# Minibinder against a polyketide cyclase from Pseudomonadota

Target sequence: MSIQAKKASRIFLGSALTILLARSALAETPEDTREACNLQPSEVVEKFVDMLFMQKLVRPAFETWVVEDYIQHKPSMGDGRETVIRFLEDIFERMPDRSYRIHRVIASGDLVAVHYHTQANANELGLAIVDIFRVRNCKIVEHWDVVQPVPETSQNDNTMF

Starting binder sequence: SNMTEAEYQEGKRAVREYVEGAIAGLPEEDQRLVRNFIPQALQAKAGVNLIQQLIATGDPAEAEEALRDHIAPYEIFLDDDGIQRVLRIVRGE

All structures and changes in binding described here are computed from modelled complexes, and none has been measured.

## Helix 2, helix 4 and the loop after it

The first mutant is Q43R, in binder helix 2, where the glutamine rests against target P149. It scores below the starting design, which remains the template. The arginine keeps the P149 contact and donates a hydrogen bond to the backbone of target V147, so the contacts do not explain the drop.

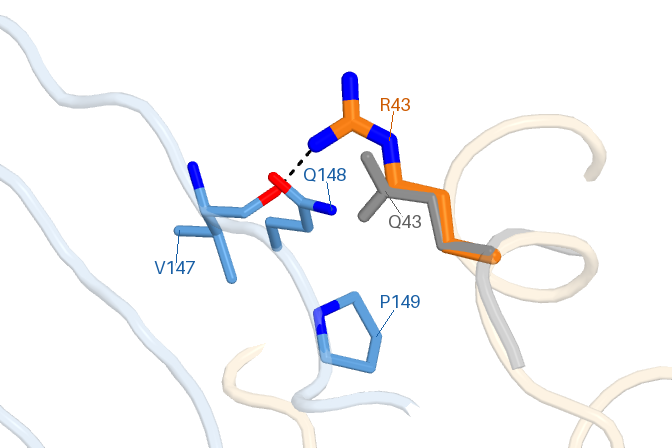
Q43R near target V147, Q148 and P149, with the old side chain in gray, the new one in orange and target residues in blue. Each close-up shows one of several predicted models, with close polar atoms joined by dashes; some don't hold up in repeat predictions, and the text doesn't count them.

Q43E/E75K pairs an acid at position 43 with a charge reversal in the loop after helix 4. Binder Q43 touches target P149, while E75 lies against target I91, R98 and L127, forming a salt bridge with R98 and a hydrogen bond with Y100. The calculation strongly disfavors this mutant. No reliable binding pose emerges, and with both swaps made together, neither can be singled out.

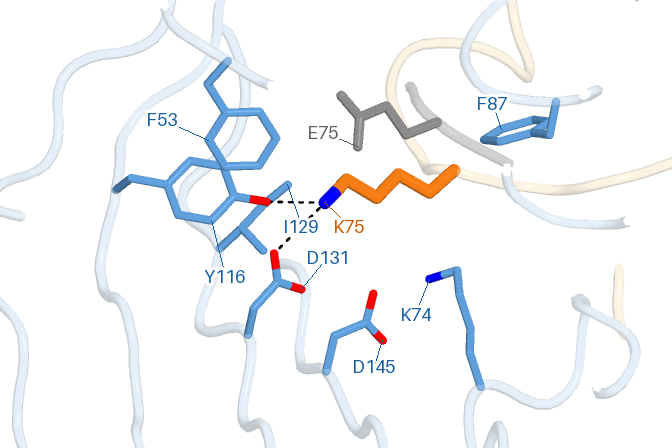
The E75K swap of Q43E/E75K, with target F53, K74, F87, Y116, I129, D131 and D145.

A72G removes a methyl group from helix 4. The binder's alanine sits against target R94 and M95 and makes a backbone hydrogen bond to R98. The mutant is a far poorer predicted binder, and the model cannot place it with confidence. Glycine offers no side chain for packing and tends to loosen helices, and either effect could unsettle this part of the interface.

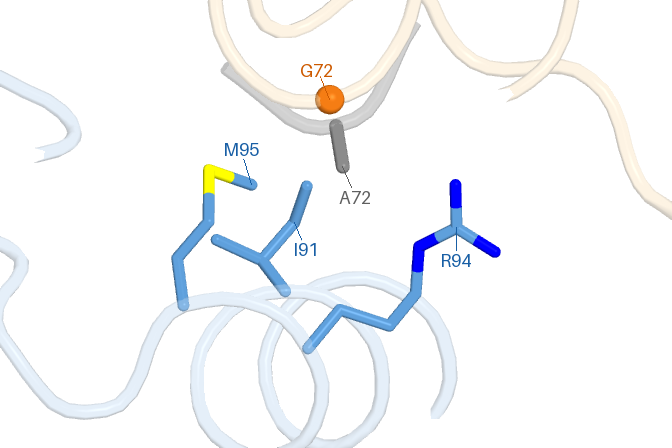
A72G beside target I91, R94 and M95.

E75G strips away the binder side chain that reaches target I91, R98, Y100 and L127. It underperforms by a wide margin in silico. Again the pose is uncertain. A plausible reading is that the loop needs a side chain here to occupy the target's surface, or that glycine leaves it too flexible.

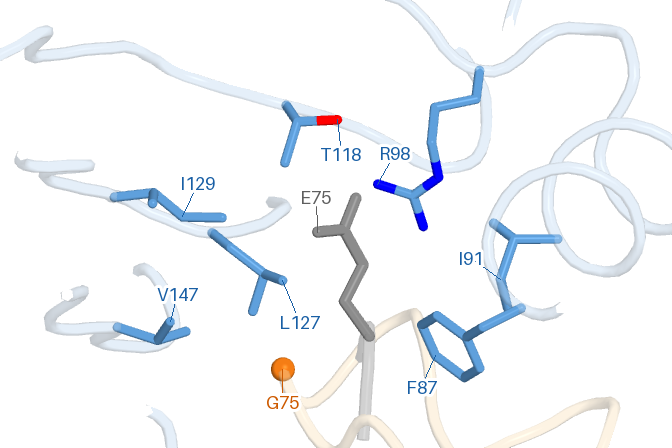
E75G among target F87, I91, R98, T118, L127, I129 and V147.

## Helix 4, helix 3 and the loop before it

I71L changes a helix 4 residue that has no lasting contact with the target. The mutant scores above the starting design and becomes the template. The leucine also stays clear of the target, while binder E65 loses its salt bridge to target R94 and binder R68 no longer leans on that arginine. These contacts do not account for the gain. Leucine generally suits a helix better than the β-branched isoleucine, so the benefit may lie within the binder's own fold.

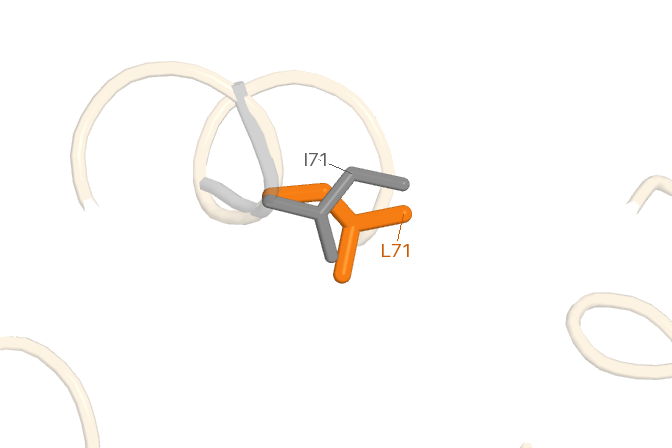
I71L, with no target residue near enough to be drawn.

P73A replaces a helix 4 proline that touches target M95 and hydrogen bonds through its backbone to target R98. The calculation favors the swap, and it joins I71L in the template. Alanine keeps the backbone bond but gives up M95. Binder E65 and R68 recover their contacts with target R94, and binder E75 gains a hydrogen bond to target Y100, while binder Q43 loses one to the backbone of target V147. Removing the proline ring probably lets the end of the helix settle more comfortably.

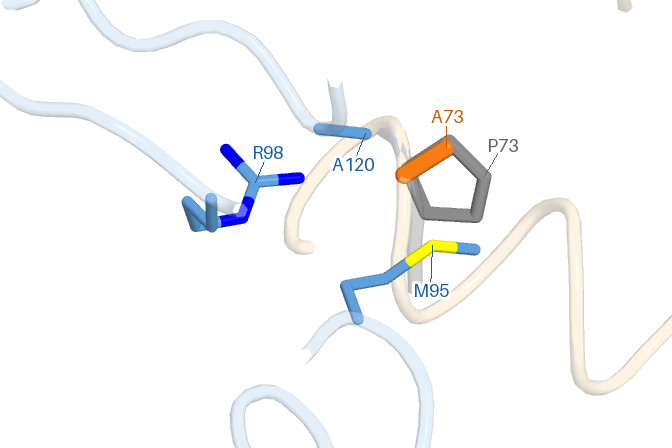
P73A next to target M95, R98 and A120.

I51M alters helix 3 at a position that does not steadily touch the target. It scores about level with the template and is not kept. The methionine makes no consistent contact either, as might be expected when one hydrophobic residue replaces another away from the interface.

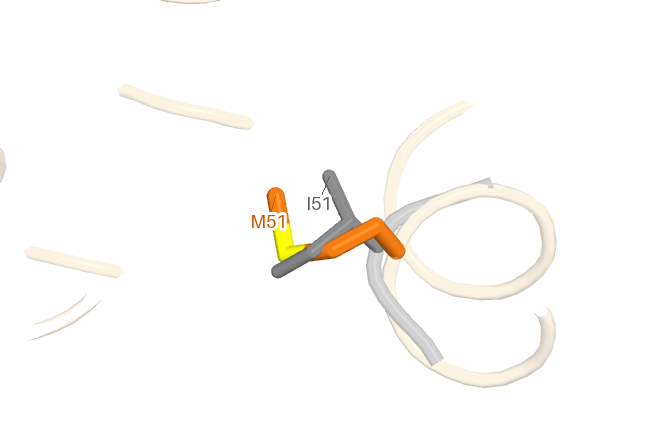
I51M, which has no target residue close enough to show.

A44Y puts a large aromatic ring in the loop between helices 2 and 3, where the alanine touches target P149. By the model, this mutant is less likely to bind, and the alanine stays. The tyrosine reaches target L127 and P149, and binder Y74 loses both of those contacts. Binder A73 also picks up target M95. The ring may be too bulky for this spot, taking over surface that the binder already covers.

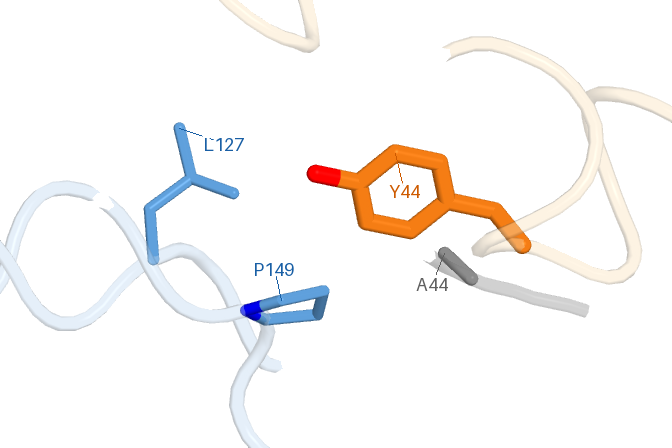
A44Y with target L127 and P149.

## The surface around target R98

E75K is now made alone, reversing the charge of the binder residue that pairs with target R98 and also meets I91, Y100 and L127. The calculation finds little difference, and the template keeps its glutamate. The lysine takes up different partners: it lies against target F87, forms salt bridges with target D131 and D145, and adds a backbone hydrogen bond to target K74. These new pairings probably make up for those lost. The result casts suspicion on Q43E in the earlier double mutant, although that one was built on a different template.

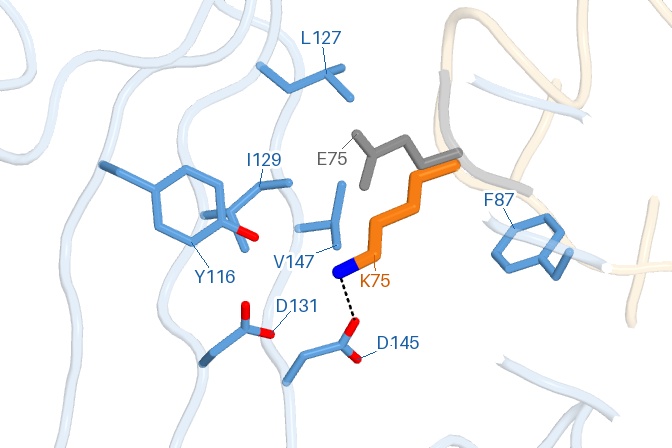
E75K among target F87, Y116, L127, I129, D131, D145 and V147.

E75D keeps the negative charge but shortens the side chain that spans to target R98 and Y100. Predicted binding is essentially unchanged, and so is the template. The aspartate leaves R98 for target K74, making both a salt bridge and a backbone hydrogen bond, and touches target F87 and I129. It also comes near the like charge of target D145. With acids and bases both within reach, this site seems able to accommodate either charge, though it did not accept glycine.

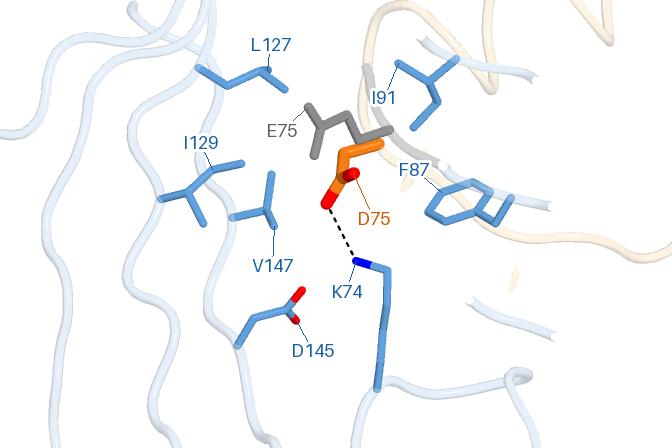
E75D with target K74, F87, I91, L127, I129, D145 and V147.

A72S adds a hydroxyl to the binder alanine, which in this template nestles against target I91, R94 and M95 and bonds through its backbone to R98. The mutant performs on a par with the template in silico and is not adopted. Serine preserves all of these contacts. Unlike glycine it retains a β-carbon, which may be what the packing requires.

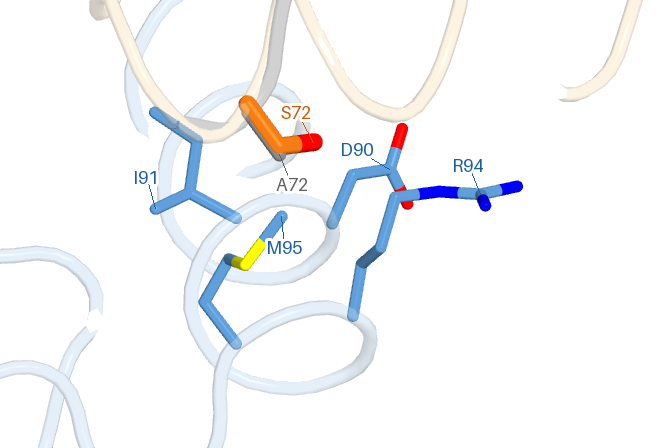
A72S beside target D90, I91, R94 and M95.

A44T/A73I introduces two β-branched residues. Binder A44 touches target P149, and binder A73 offers only its backbone hydrogen bond to target R98. The pair outperforms the template in silico, and both swaps are carried forward. T44 stays on P149, while I73 keeps the backbone bond and spreads over target M95, A120 and E124. The added packing is an appealing explanation, but the gain cannot be assigned to either swap. Binder Y74 loses target L127 and P149 here too, so that loss alone is unlikely to explain the A44Y result.

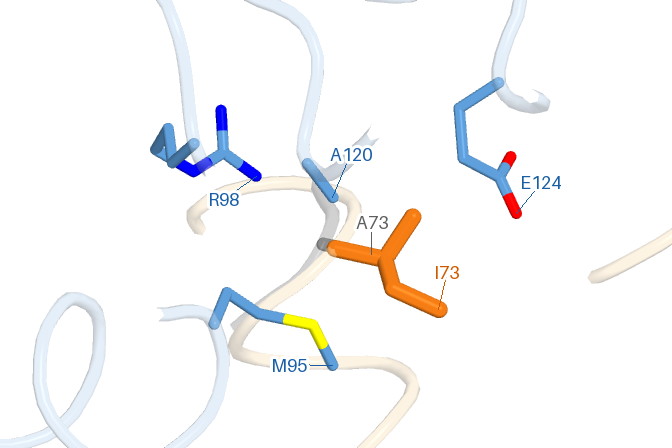
The A73I swap of A44T/A73I, with target M95, R98, A120 and E124.

I73N puts a polar side chain of similar size in place of the isoleucine that covers target M95, A120 and E124. The model rates the two about equally, and isoleucine stays. Asparagine holds on to A120 and the backbone bond to target R98 but lets go of M95 and E124. The wider hydrophobic contact therefore seems dispensable, and the backbone may matter more at position 73 than the side chain does.

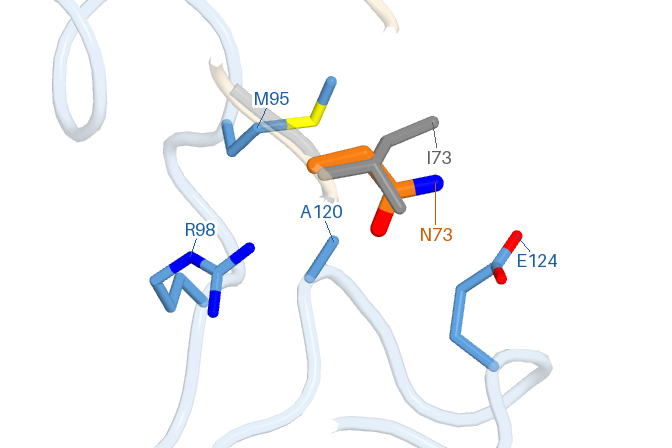
I73N near target M95, R98, A120 and E124.

## The target helix from T83 to R94

E65A/F77Y changes both helix 4 and the loop after it. Binder E65 forms a salt bridge with target R94, and binder F77 sits against target S76, M77, T83 and F87. The mutant is neither favored nor disfavored by the calculation, and neither swap is kept. A65 only grazes R94, while Y77 meets the same residues as the phenylalanine. Either both swaps are close to neutral or their effects cancel.

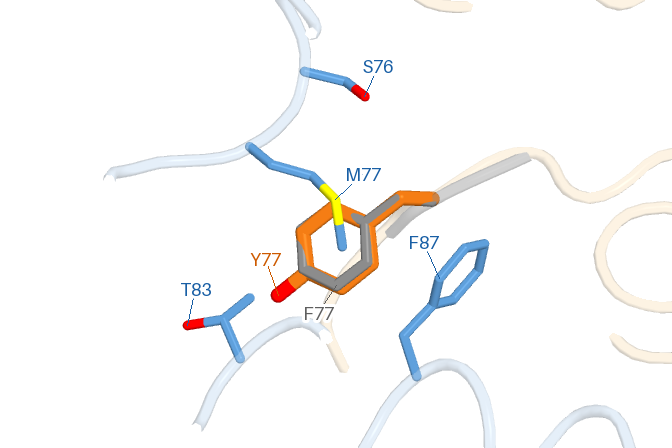
The F77Y swap of E65A/F77Y, with target S76, M77, T83 and F87.

F77Q trades the binder's ring, which lies across target S76, M77, T83 and F87, for a flexible amide. This mutant is a poorer predicted binder, so the template stands. Glutamine still reaches M77 and F87 but loses S76 and T83, and binder D69 gains a contact with target M95. A narrow, polar side chain probably covers this partly hydrophobic patch less well than a flat ring.

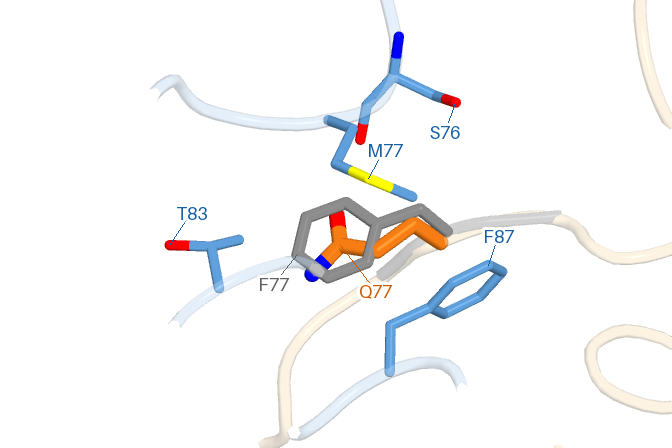
F77Q against target S76, M77, T83 and F87.

F77Y, made on its own, adds a hydroxyl to the ring that contacts target S76, M77, T83 and F87. It scores much the same as the template, which retains phenylalanine. Tyrosine reproduces the contacts, suggesting that the ring is what counts. It also follows that E65A, and the loss of its salt bridge, probably cost little in the double mutant.

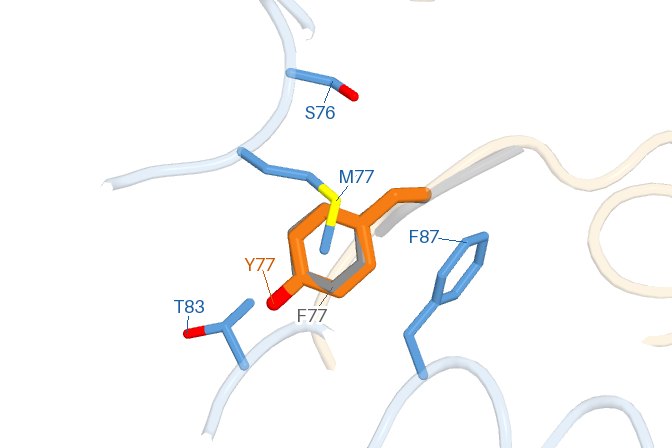
F77Y alone, with target S76, M77, T83 and F87.

A72P places proline in helix 4, where the alanine fits against target I91, R94 and M95 and bonds through its backbone to R98. By the model, the mutant is far less likely to bind, and it is dropped. Proline keeps M95 and the R98 bond but loses I91 and R94. Binder E65 and D69 also lose their salt bridges to R94, and binder R68 no longer touches it. Proline lacks the amide hydrogen that a helix relies on, so it probably distorts helix 4 and draws this whole face away from the target.

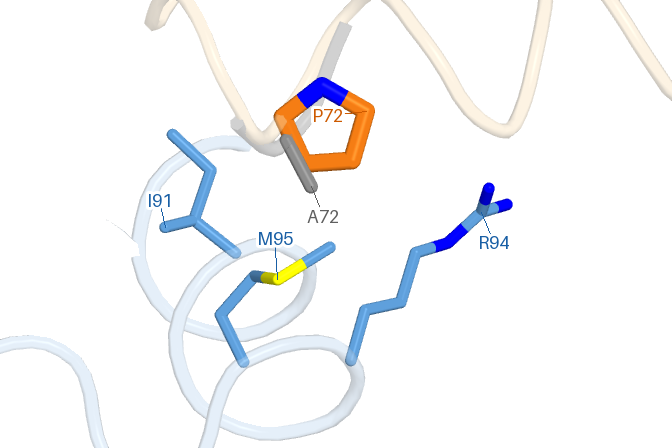
A72P beside target I91, R94 and M95.

## The resulting design and what the target favors

The best design is the template established by A44T/A73I, which differs from the start by A44T/I71L/P73I. It is a far better predicted binder than the starting design, and its interface is modelled with confidence.

Final binder sequence: SNMTEAEYQEGKRAVREYVEGAIAGLPEEDQRLVRNFIPQALQTKAGVNLIQQLIATGDPAEAEEALRDHLAIYEIFLDDDGIQRVLRIVRGE

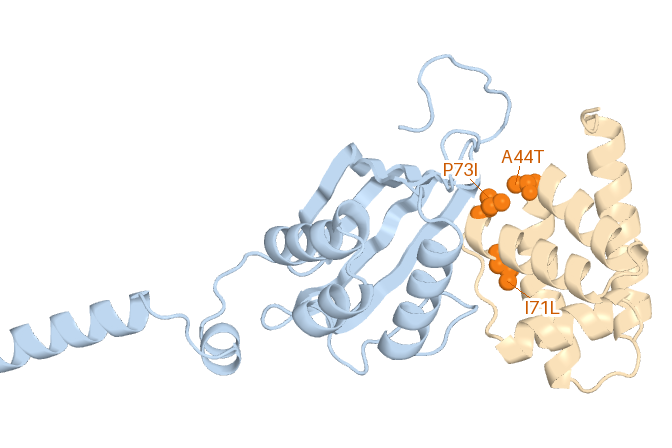
The whole final complex, with the target in pale blue, the binder in pale orange and the side chains that differ from the start as orange spheres.

The predictions favor an undistorted helix 4 laid against target I91, R94 and M95, with binder positions 72 and 73 making backbone hydrogen bonds to target R98. Position 72 needs a small side chain, alanine or serine, and both glycine and proline are strongly disfavored. At position 73, alanine is preferred to proline, and isoleucine and asparagine serve about equally. Leucine is favored over isoleucine at position 71, although it makes no steady contact. Binder E65 and D69 pair with target R94, but the E65 bridge appears expendable.

In the loop that follows, the model accepts glutamate, aspartate or lysine at binder position 75, each with its own charged partners on the target, whereas glycine should be avoided. Position 77 does best with an aromatic ring, phenylalanine or tyrosine, over target S76, M77, T83 and F87, and less well with glutamine.

At target P149, the calculation favors glutamine over arginine at binder position 43, and glutamate there is suspect but untested alone. Position 44 suits a small residue such as alanine or threonine better than tyrosine. Next to it, binder K45 forms a salt bridge with target E152 in both the starting and final designs, though no mutant tests its importance.